# Side-chain replacements in a minibinder for an ABC transporter ATP-binding protein

A protein surface that mixes hydrophobic side chains with charges and exposed backbone poses a chemical problem: a binder must cover the nonpolar parts without depriving polar groups of partners. Here the target is an ABC transporter ATP-binding protein from the TACK group of archaea, and the binder is a helical protein of 81 residues. All structures and outcomes below are computed predictions, untested by experiment.

Target sequence: MSLLLECIGLSKHFGGIPAVDDVTFRLQEKELKCIIGPNGAGKTTLLNLIAGLLKPEAGRIIFKGKDITGLSAHRRAKLGIARTFQLTTVFQKMNVYENLLIANSGRASILDLAETMGLGNKLDRKVSHLSYVDKKRLEIAMAVALNPTLLLLDEPFSGLSEDEIRELTVQIKDLSDKMTVLMIEHKISKVCDLAHRITVLNDGKIICDGKPDEALNDPTVRKVYWKYE

Starting binder: MLSKSELKEMIDNLEKMIEILEKARNPNFNIFSQLYDKLEEILNSGDDDDFFFSSEILRKAYDELEDLFDEFEEELEEEDE

Here is the predicted structure of the unmutated complex.
């Protein structure tokens, strides 16, 4: 596997609070990696720095061997970074087919996109009438329609039942055969059967980076989660 | 139907909206970017059959994004108070 993304010494502060503090982070091609940690650990900030929504105060971001640190989110999307935003990226008044048609870069079958995400029977359904999980599936399908090299998922399991998480897990695993997936989640237990590797953030710093079982058994990781439970 | 002139106007307007939304860190910029990219693809393709079929869908999408942008501008004005 080759290196797709490298964040080197990234820092970002808000009001003097280090939301991301000297983070060096690496992601391989076609890796499914999860960033986990308690609320306020810096997960969303790190994802926003990678996506180009935030500008780092220190450090660099290298993507496909190119320094993208200064590029806007729109320019990073053109380079192959796609992201979900917890259901803010779908056309609510239009149907599923229309949403996928607009998102499609012309290289993927709309029917295949819908089938991949479990929406094949719902193409004529108005998005505002979809279940919460189907809206999430559509948002992911629209990001995938851009044919990205790197897919960023922002808490895709939030608000889902255990059955819904199991179904979506299968779909996300299938995507990782075709592209690199980086996702953020709150709990290790939701991602331990999904992720190839896990990065644990706490107070803006990486405290563990390894395989899921290594993270589950790490004493520092356990202390962090014990404090917030 | 969308003329090439109307299509170019929509593209220009979306570009301006995207810049504003990105600067404000509003996550909706992504859906604006998706429509922008689709309109550019259509403008550059020259395939009249696809253009005719898609015109109504593109107008619906553009109108929804204008409404969403108007809502964003209203929120920004309230925050400045």
């Amino acid at each position: 596997m080759s290196l797709l993304l490298e964040c080197i010494g990234l820092s970002k502060h808000f009001g003097g609070i280090p939301a991301v503090d000297d983070v060096t982070f690496r992601l391989q091609e076609k890796e499914l990696k999860c960033i986990i940690g308690p609320n306020g650990a810096g997960k969303t900030t790190l994802l926003n720095l990678i996506a180009g929504l935030l500008k780092p105060e220190a450090g660099r971001i290298i993507f496909k061997g190119k320094d993208i640190t200064g590029l806007s989110a729109h320019r990073r999307a053109k380079l192959g970074i796609a992201r979900t935003f917890q259901l803010t990226t779908v056309f609510q008044k239009m149907n599923v087919y229309e949403n996928l048609l607009i998102a499609n870069s012309g290289r993927a079958s709309i029917l295949d996109l819908a089938e991949t995400m479990g929406l094949g029977n719902k193409l004529d359904r108005k998005v505002s009438h979809l279940s919460y999980v189907d809206k999430k599936r559509l948002e992911i399908a629209m990001a995938v329609a851009l044919n990205p090299t790197l897919l960023l998922l922002d808490e895709p399991f939030s608000g889902l039942s255990e059955d819904e998480i199991r179904e979506l897990t299968v779909q996300i695993k299938d995507l990782s055969d075709k592209m690199t997936v980086l996702m953020i989640e709150h709990k290790i237990s939701k991602v331990c059967d999904l992720a190839h590797r896990i990065t644990v953030l706490n107070d803006g710093k990486i405290i563990c980076d390894g395989k899921p079982d290594e993270a589950l058994n790490d004493p520092t990781v356990r202390k962090v989660y014990w404090k917030y439970e | 139907m969308l003329s090439k002139s109307e299509l170019k106007e929509m593209i220009d307007n979306l570009e301006k909206m995207i810049e504003i939304l990105e600067k404000a860190r509003n996550p909706n910029f992504n859906i604006f970017s998706q429509l922008y990219d689709k309109l550019e693809e259509i403008l550059n393709s020259g395939d009249d059959d696809d253009f005719f079929f898609s015109s109504e869908i593109l107008r619906k999408a553009y109108d929804e994004l204008e409404d969403l942008f108007d809502e964003f501008e209203e929120e920004l004005e309230e925050e400045d108070e």

Each design makes replacements in the parent sequence, the best binder so far, and is compared with it.

## Design 1: I18V, F29E, I31Y and E64T

This variant is predicted to be a much worse binder than the parent sequence, and no reliable bound arrangement emerges. In the parent, binder F29 rests against target L53, A73 and F85, I31 against target T89, V90 and F91, and E64 hydrogen-bonds to the backbone of target Q92 and K93. Binder I18 has no steady contact. Putting a charge in F29's nonpolar surroundings is plausibly costly, but the replacements cannot be judged separately.

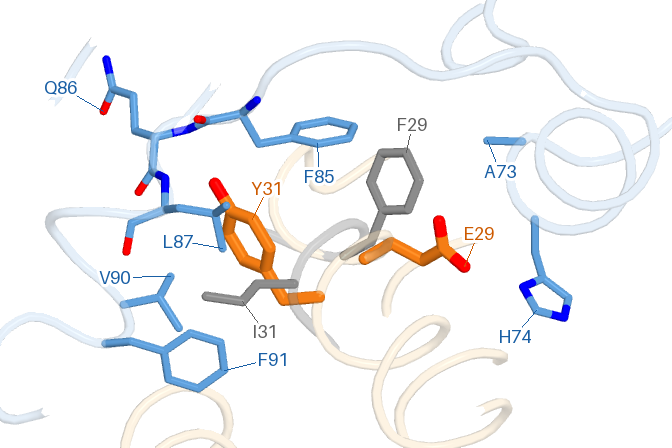
Binder replacements I31Y and F29E near target A73, F85, V90 and F91, with old side chains gray, new ones orange and target residues blue. Each close-up shows one of several predicted models, with close polar atoms joined by dashes; the text counts only contacts that most of the models share.

## Design 2: E22L and I31R

Together, E22L and I31R are a predicted loss for binding. Leucine cannot reproduce E22's hydrogen bond to the backbone of target H74, and binder S33 also loses its bond to that histidine. R31 keeps isoleucine's neighbors and adds hydrogen bonds to the backbone of target T88 and V90. These apparently fail to offset the lost bonds or the cost of placing a charge beside nonpolar groups.

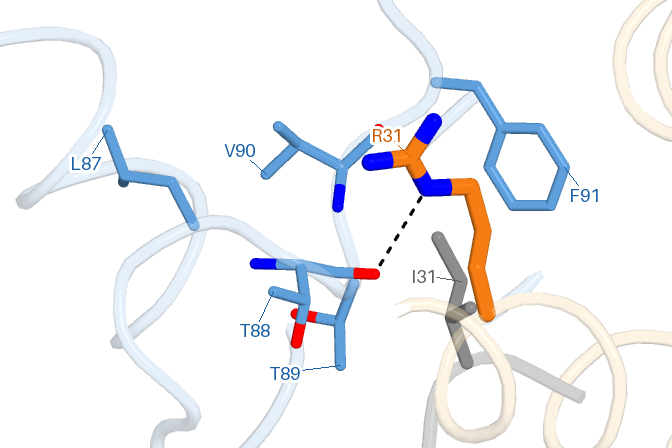
I31R beside target T88, T89, V90 and F91.

## Design 3: A61D

Judged against the parent sequence, the A61D variant's modelled hold is far looser, with no dependable placement on the target. A61, in the binder's third helix, lies against target F91 and M94. Aspartate there would probably have to shed water without gaining a compensating partner.

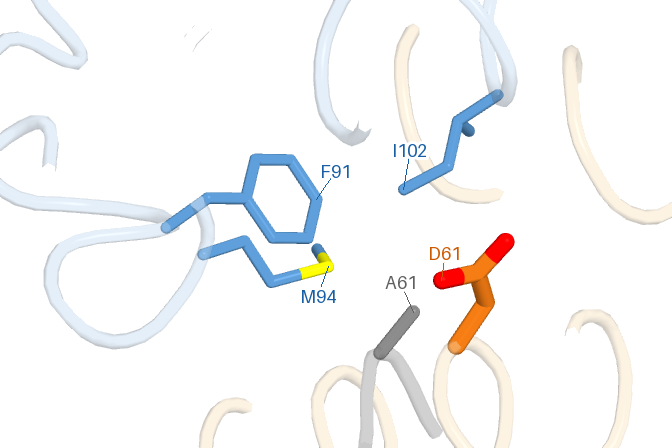
A61D with target F91, M94 and I102.

## Design 4: N30S

The N30S variant is expected to bind about as well as the parent sequence, which is retained. Binder N30 touches target F85 and T89, while the shorter serine reaches only F85. The contact with T89 seems to contribute little.

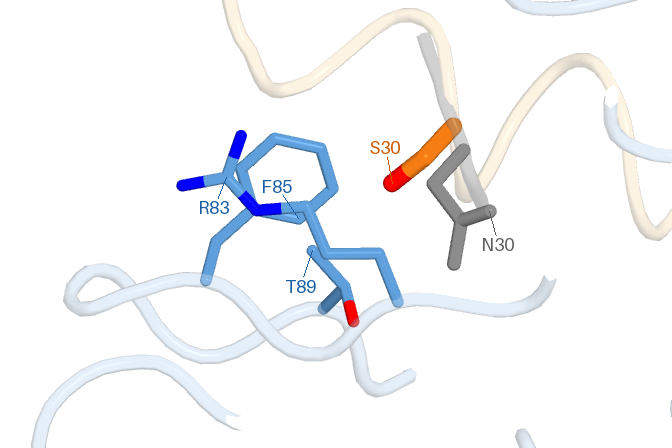
N30S with target R83, F85 and T89.

## Design 5: I18W, L35I, A61M and E64D

This combination is a large predicted loss for binding and leaves the binder's position uncertain. In the parent, I18 has no steady contact and L35 only grazes target F91 and I102. Methionine may crowd A61's space against target F91 and M94, and aspartate may be too short for E64's bonds to the target backbone. Neither explanation is tested alone.

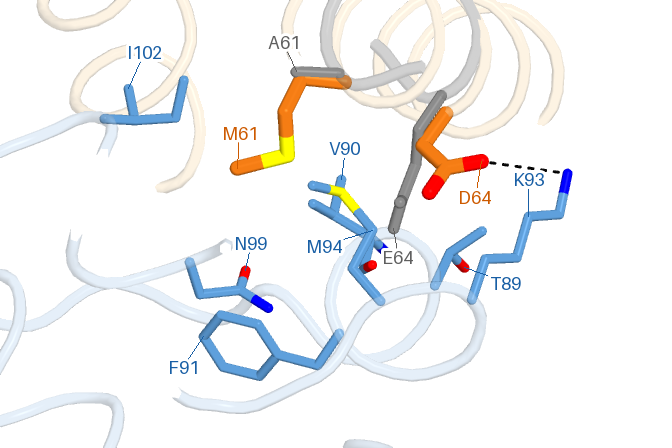
E64D and A61M near target F91, K93 and M94.

## Design 6: I31L

The I31L variant's computed hold is firmer than that of the parent sequence. Leucine, in the binder's second helix, meets the same target residues as isoleucine: T89, V90 and F91. The contacts therefore do not explain the gain, though leucine's different branching may fit better and generally suits helices. I31L is carried forward.

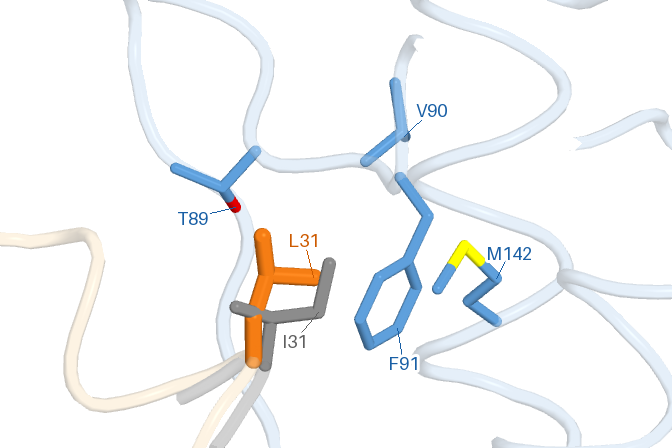
I31L beside target T89, V90 and F91.

## Design 7: R25V and P27V

The R25V and P27V variant is predicted to be a much worse binder than its parent. Binder loop residue R25 had touched target L54, and P27, at the start of the second helix, target F85. Neither valine makes steady contact. Binder N28 now reaches F85, but F29 loses it, and E22 loses its backbone bond to target H74, suggesting a disturbance of the whole turn.

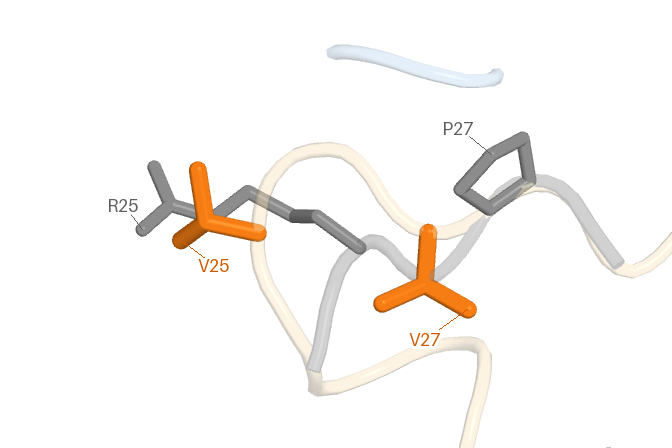
R25V and P27V, with the old binder laid onto the new pose and no target residue close enough to draw.

## Design 8: M17E and F29Y

M17E with F29Y is a predicted gain for binding. Tyrosine preserves the aromatic ring against target L53, A73 and F85, while position 17, in the first helix, has no steady contact before or after. These unchanged contacts reveal neither the cause nor the replacement responsible. Both enter the parent sequence.

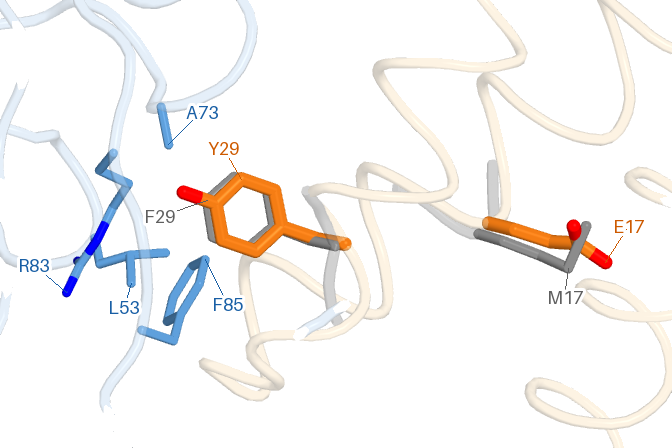
F29Y and M17E, shown with target L53, A73, R83 and F85.

## Design 9: E22R, R25E, A61M and L65F

This variant's modelled hold is far looser than the parent's, and no trustworthy complex results. E22R removes the carboxylate that bonds to the backbone of target H74. R25E reverses a charge near target K12, which might seem helpful. A61M and L65F, however, both add bulk against target F91. Crowding is a possible cause, but no replacement is isolated.

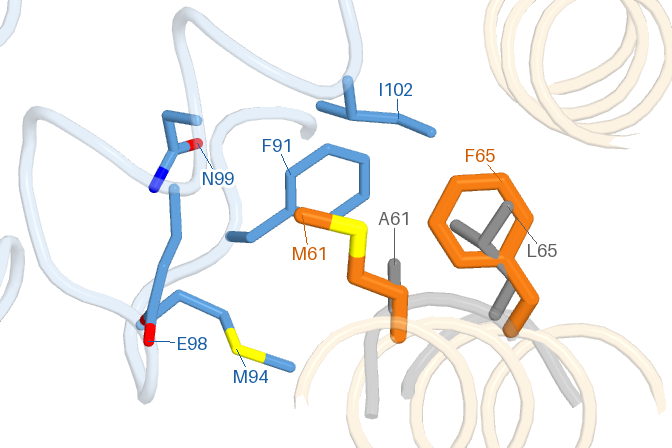
A61M and L65F near target F91, M94 and I102.

## Design 10: L35K

The L35K variant is expected to be a much worse binder than the parent sequence, and cannot be placed with confidence. Binder L35 now lies against target I102. Lysine probably brings a charge into a hydrophobic part of the interface, and may also disturb the binder's own core.

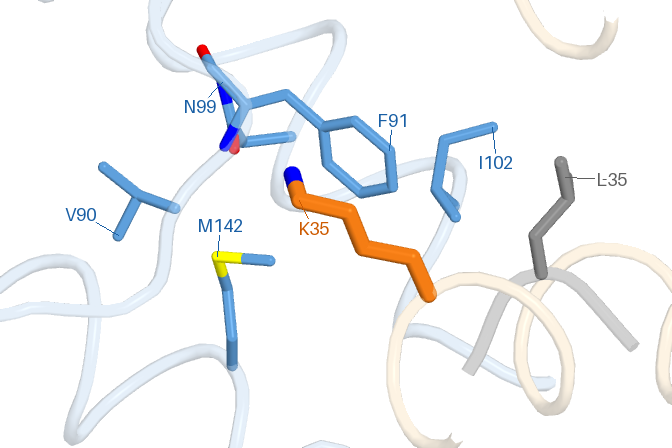
L35K laid onto the earlier design's pose, near target V90, F91 and I102.

## Design 11: E22D, L31F, K60R and A61R

These replacements are a large predicted loss for binding, despite new hydrogen bonds from binder D22 to target S72 and R61 to target N99. F31 keeps target F91 but trades T89 and V90 for F85 and L87. R60 retains the salt bridge to target E98 but leaves M94. Binder Y29 also loses target L53 and F85. The larger side chains may displace well-fitted nonpolar contacts.

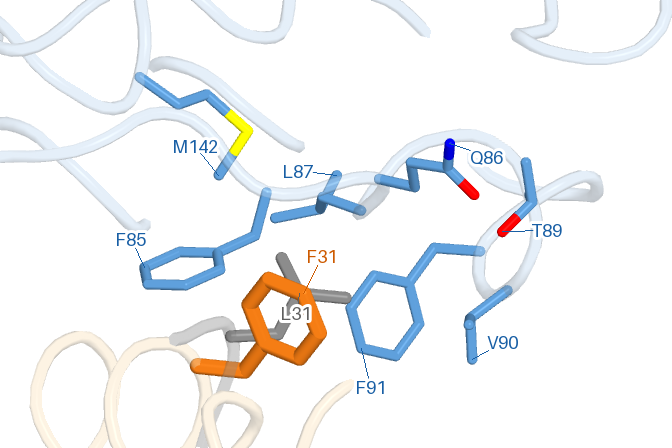
L31F among target F85, L87, T89, V90 and F91.

## Design 12: P27Q, N30Y, S33F and Q34L

Compared with the parent sequence, this variant has a firmer computed hold. Q27 keeps proline's contact with target F85 and adds hydrogen bonds to target T89 and the L87 backbone. Y30 also keeps F85, while lying against target R83 and bonding to its backbone.

F33 gives up serine's hydrogen bond to target H74 but covers H74, A77, K78 and L146. L34 settles against target A103 and L146, where glutamine had only skimmed the surface. Broader nonpolar coverage with added hydrogen bonds plausibly explains the gain, though the credit belongs to the group. All four are carried forward.

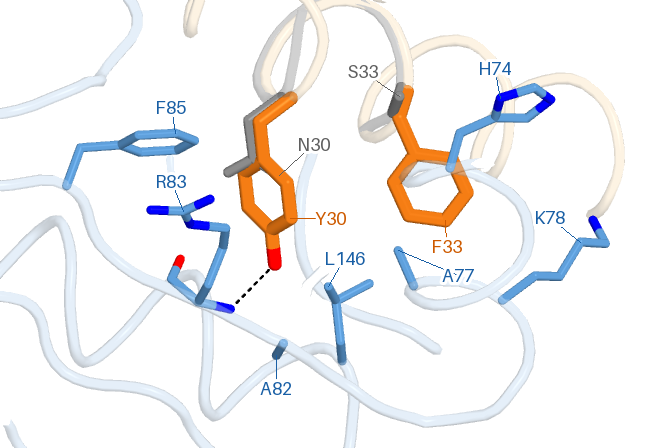
N30Y and S33F with target H74, A77, K78, R83, F85 and L146.

## Design 13: E22K, L58F, L65K and D67K

This variant is predicted to be a much worse binder than its parent. K22 loses glutamate's hydrogen bonds to target A73 and H74. K65 only brushes target F91, which leucine had covered, and D67K turns a salt bridge with target K93 into a meeting of like charges. Position 58 remains marginal to target I102. Each new lysine could contribute to the loss.

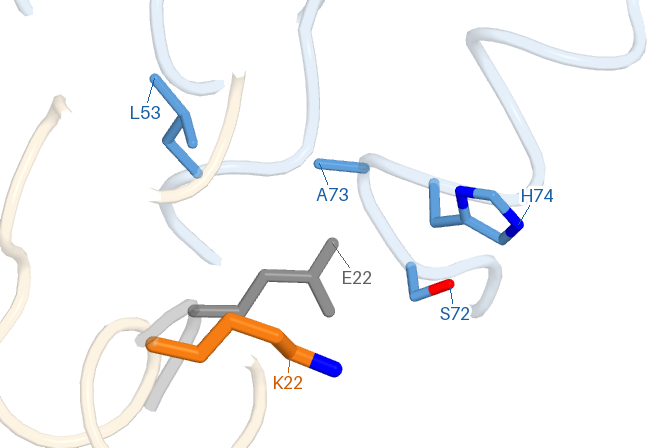
E22K near target S72, A73 and H74.

## Design 14: I57N and D63K

I57N with D63K is a large predicted loss for binding, and the binder shifts on the target. Binder I57 touches target E98, L101 and I102, whereas asparagine keeps only E98. Position 63 makes no steady contact in either form. Lost hydrophobic contact is the likelier cause, although the charge reversal may also matter.

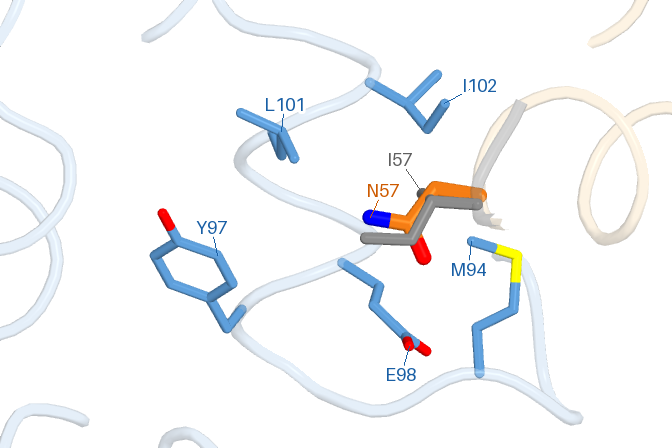
I57N with target E98, L101 and I102.

## Design 15: K23D and N26P

This variant's modelled hold is far looser than that of the parent sequence. Neither original residue steadily touches the target, and afterward only P26 grazes target L53. Yet binder I18 loses target H74 and E22 loses target A73, while D37 gains a hydrogen bond to H74. Proline's rigidity or the reversed charge may reposition the end of the first helix.

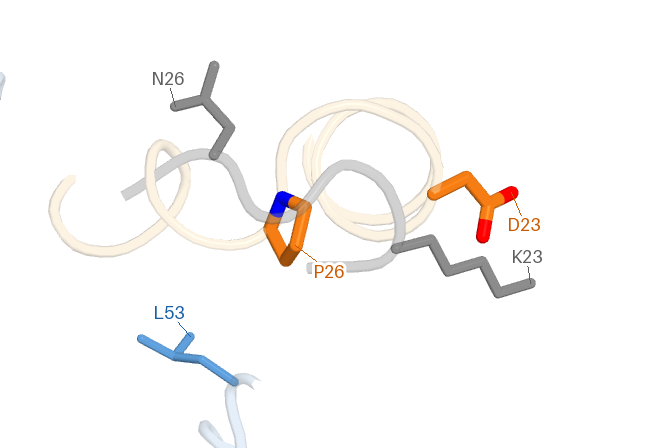
N26P and K23D near target L53.

## The resulting binder

Design 12 is the best overall, carrying M17E, P27Q, F29Y, N30Y, I31L, S33F and Q34L. It is predicted to bind far better than the starting sequence, with a confidently modelled interface.

Final binder: MLSKSELKEMIDNLEKEIEILEKARNQNYYLFFLLYDKLEEILNSGDDDDFFFSSEILRKAYDELEDLFDEFEEELEEEDE

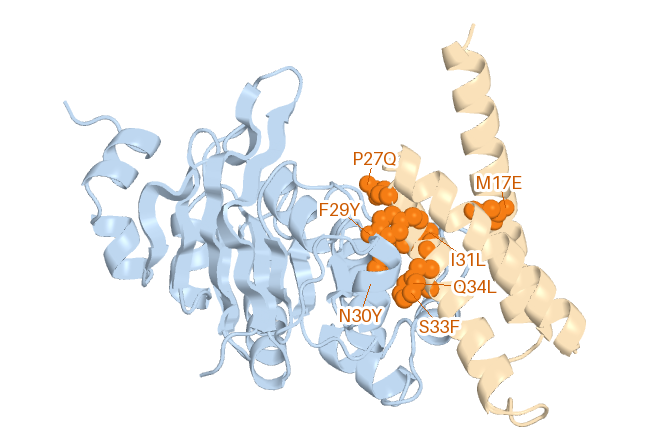
The final complex, with the target pale blue, the binder pale orange and side chains that differ from the start as orange spheres.

## What this target wants

The predictions favor a largely hydrophobic second helix: aromatic rings at binder positions 29 and 30 beside target F85, leucine at 31 against target T89 to F91, phenylalanine and leucine at 33 and 34 toward target L146, and leucine at 35 against target I102. On the third helix, the favored design keeps I57, the small A61 and L65 over the patch formed by target F91, M94, L101 and I102.

Polar partners surround these contacts. Binder E22, Q27, K38 and E64 hydrogen-bond to the target backbone. Binder D37 and E40 pair with target K78, binder K60 with target E98, and binder D67 with target K93.

The clearest things to avoid are aspartate at 61 and lysine at 35, each predicted to be very damaging alone. Combined replacements also caution against enlarging A61, replacing E22, making position 57 polar or altering the loop at 25 and 26. Added hydrogen bonds appear to help only when the nonpolar fit and existing polar anchors are largely preserved.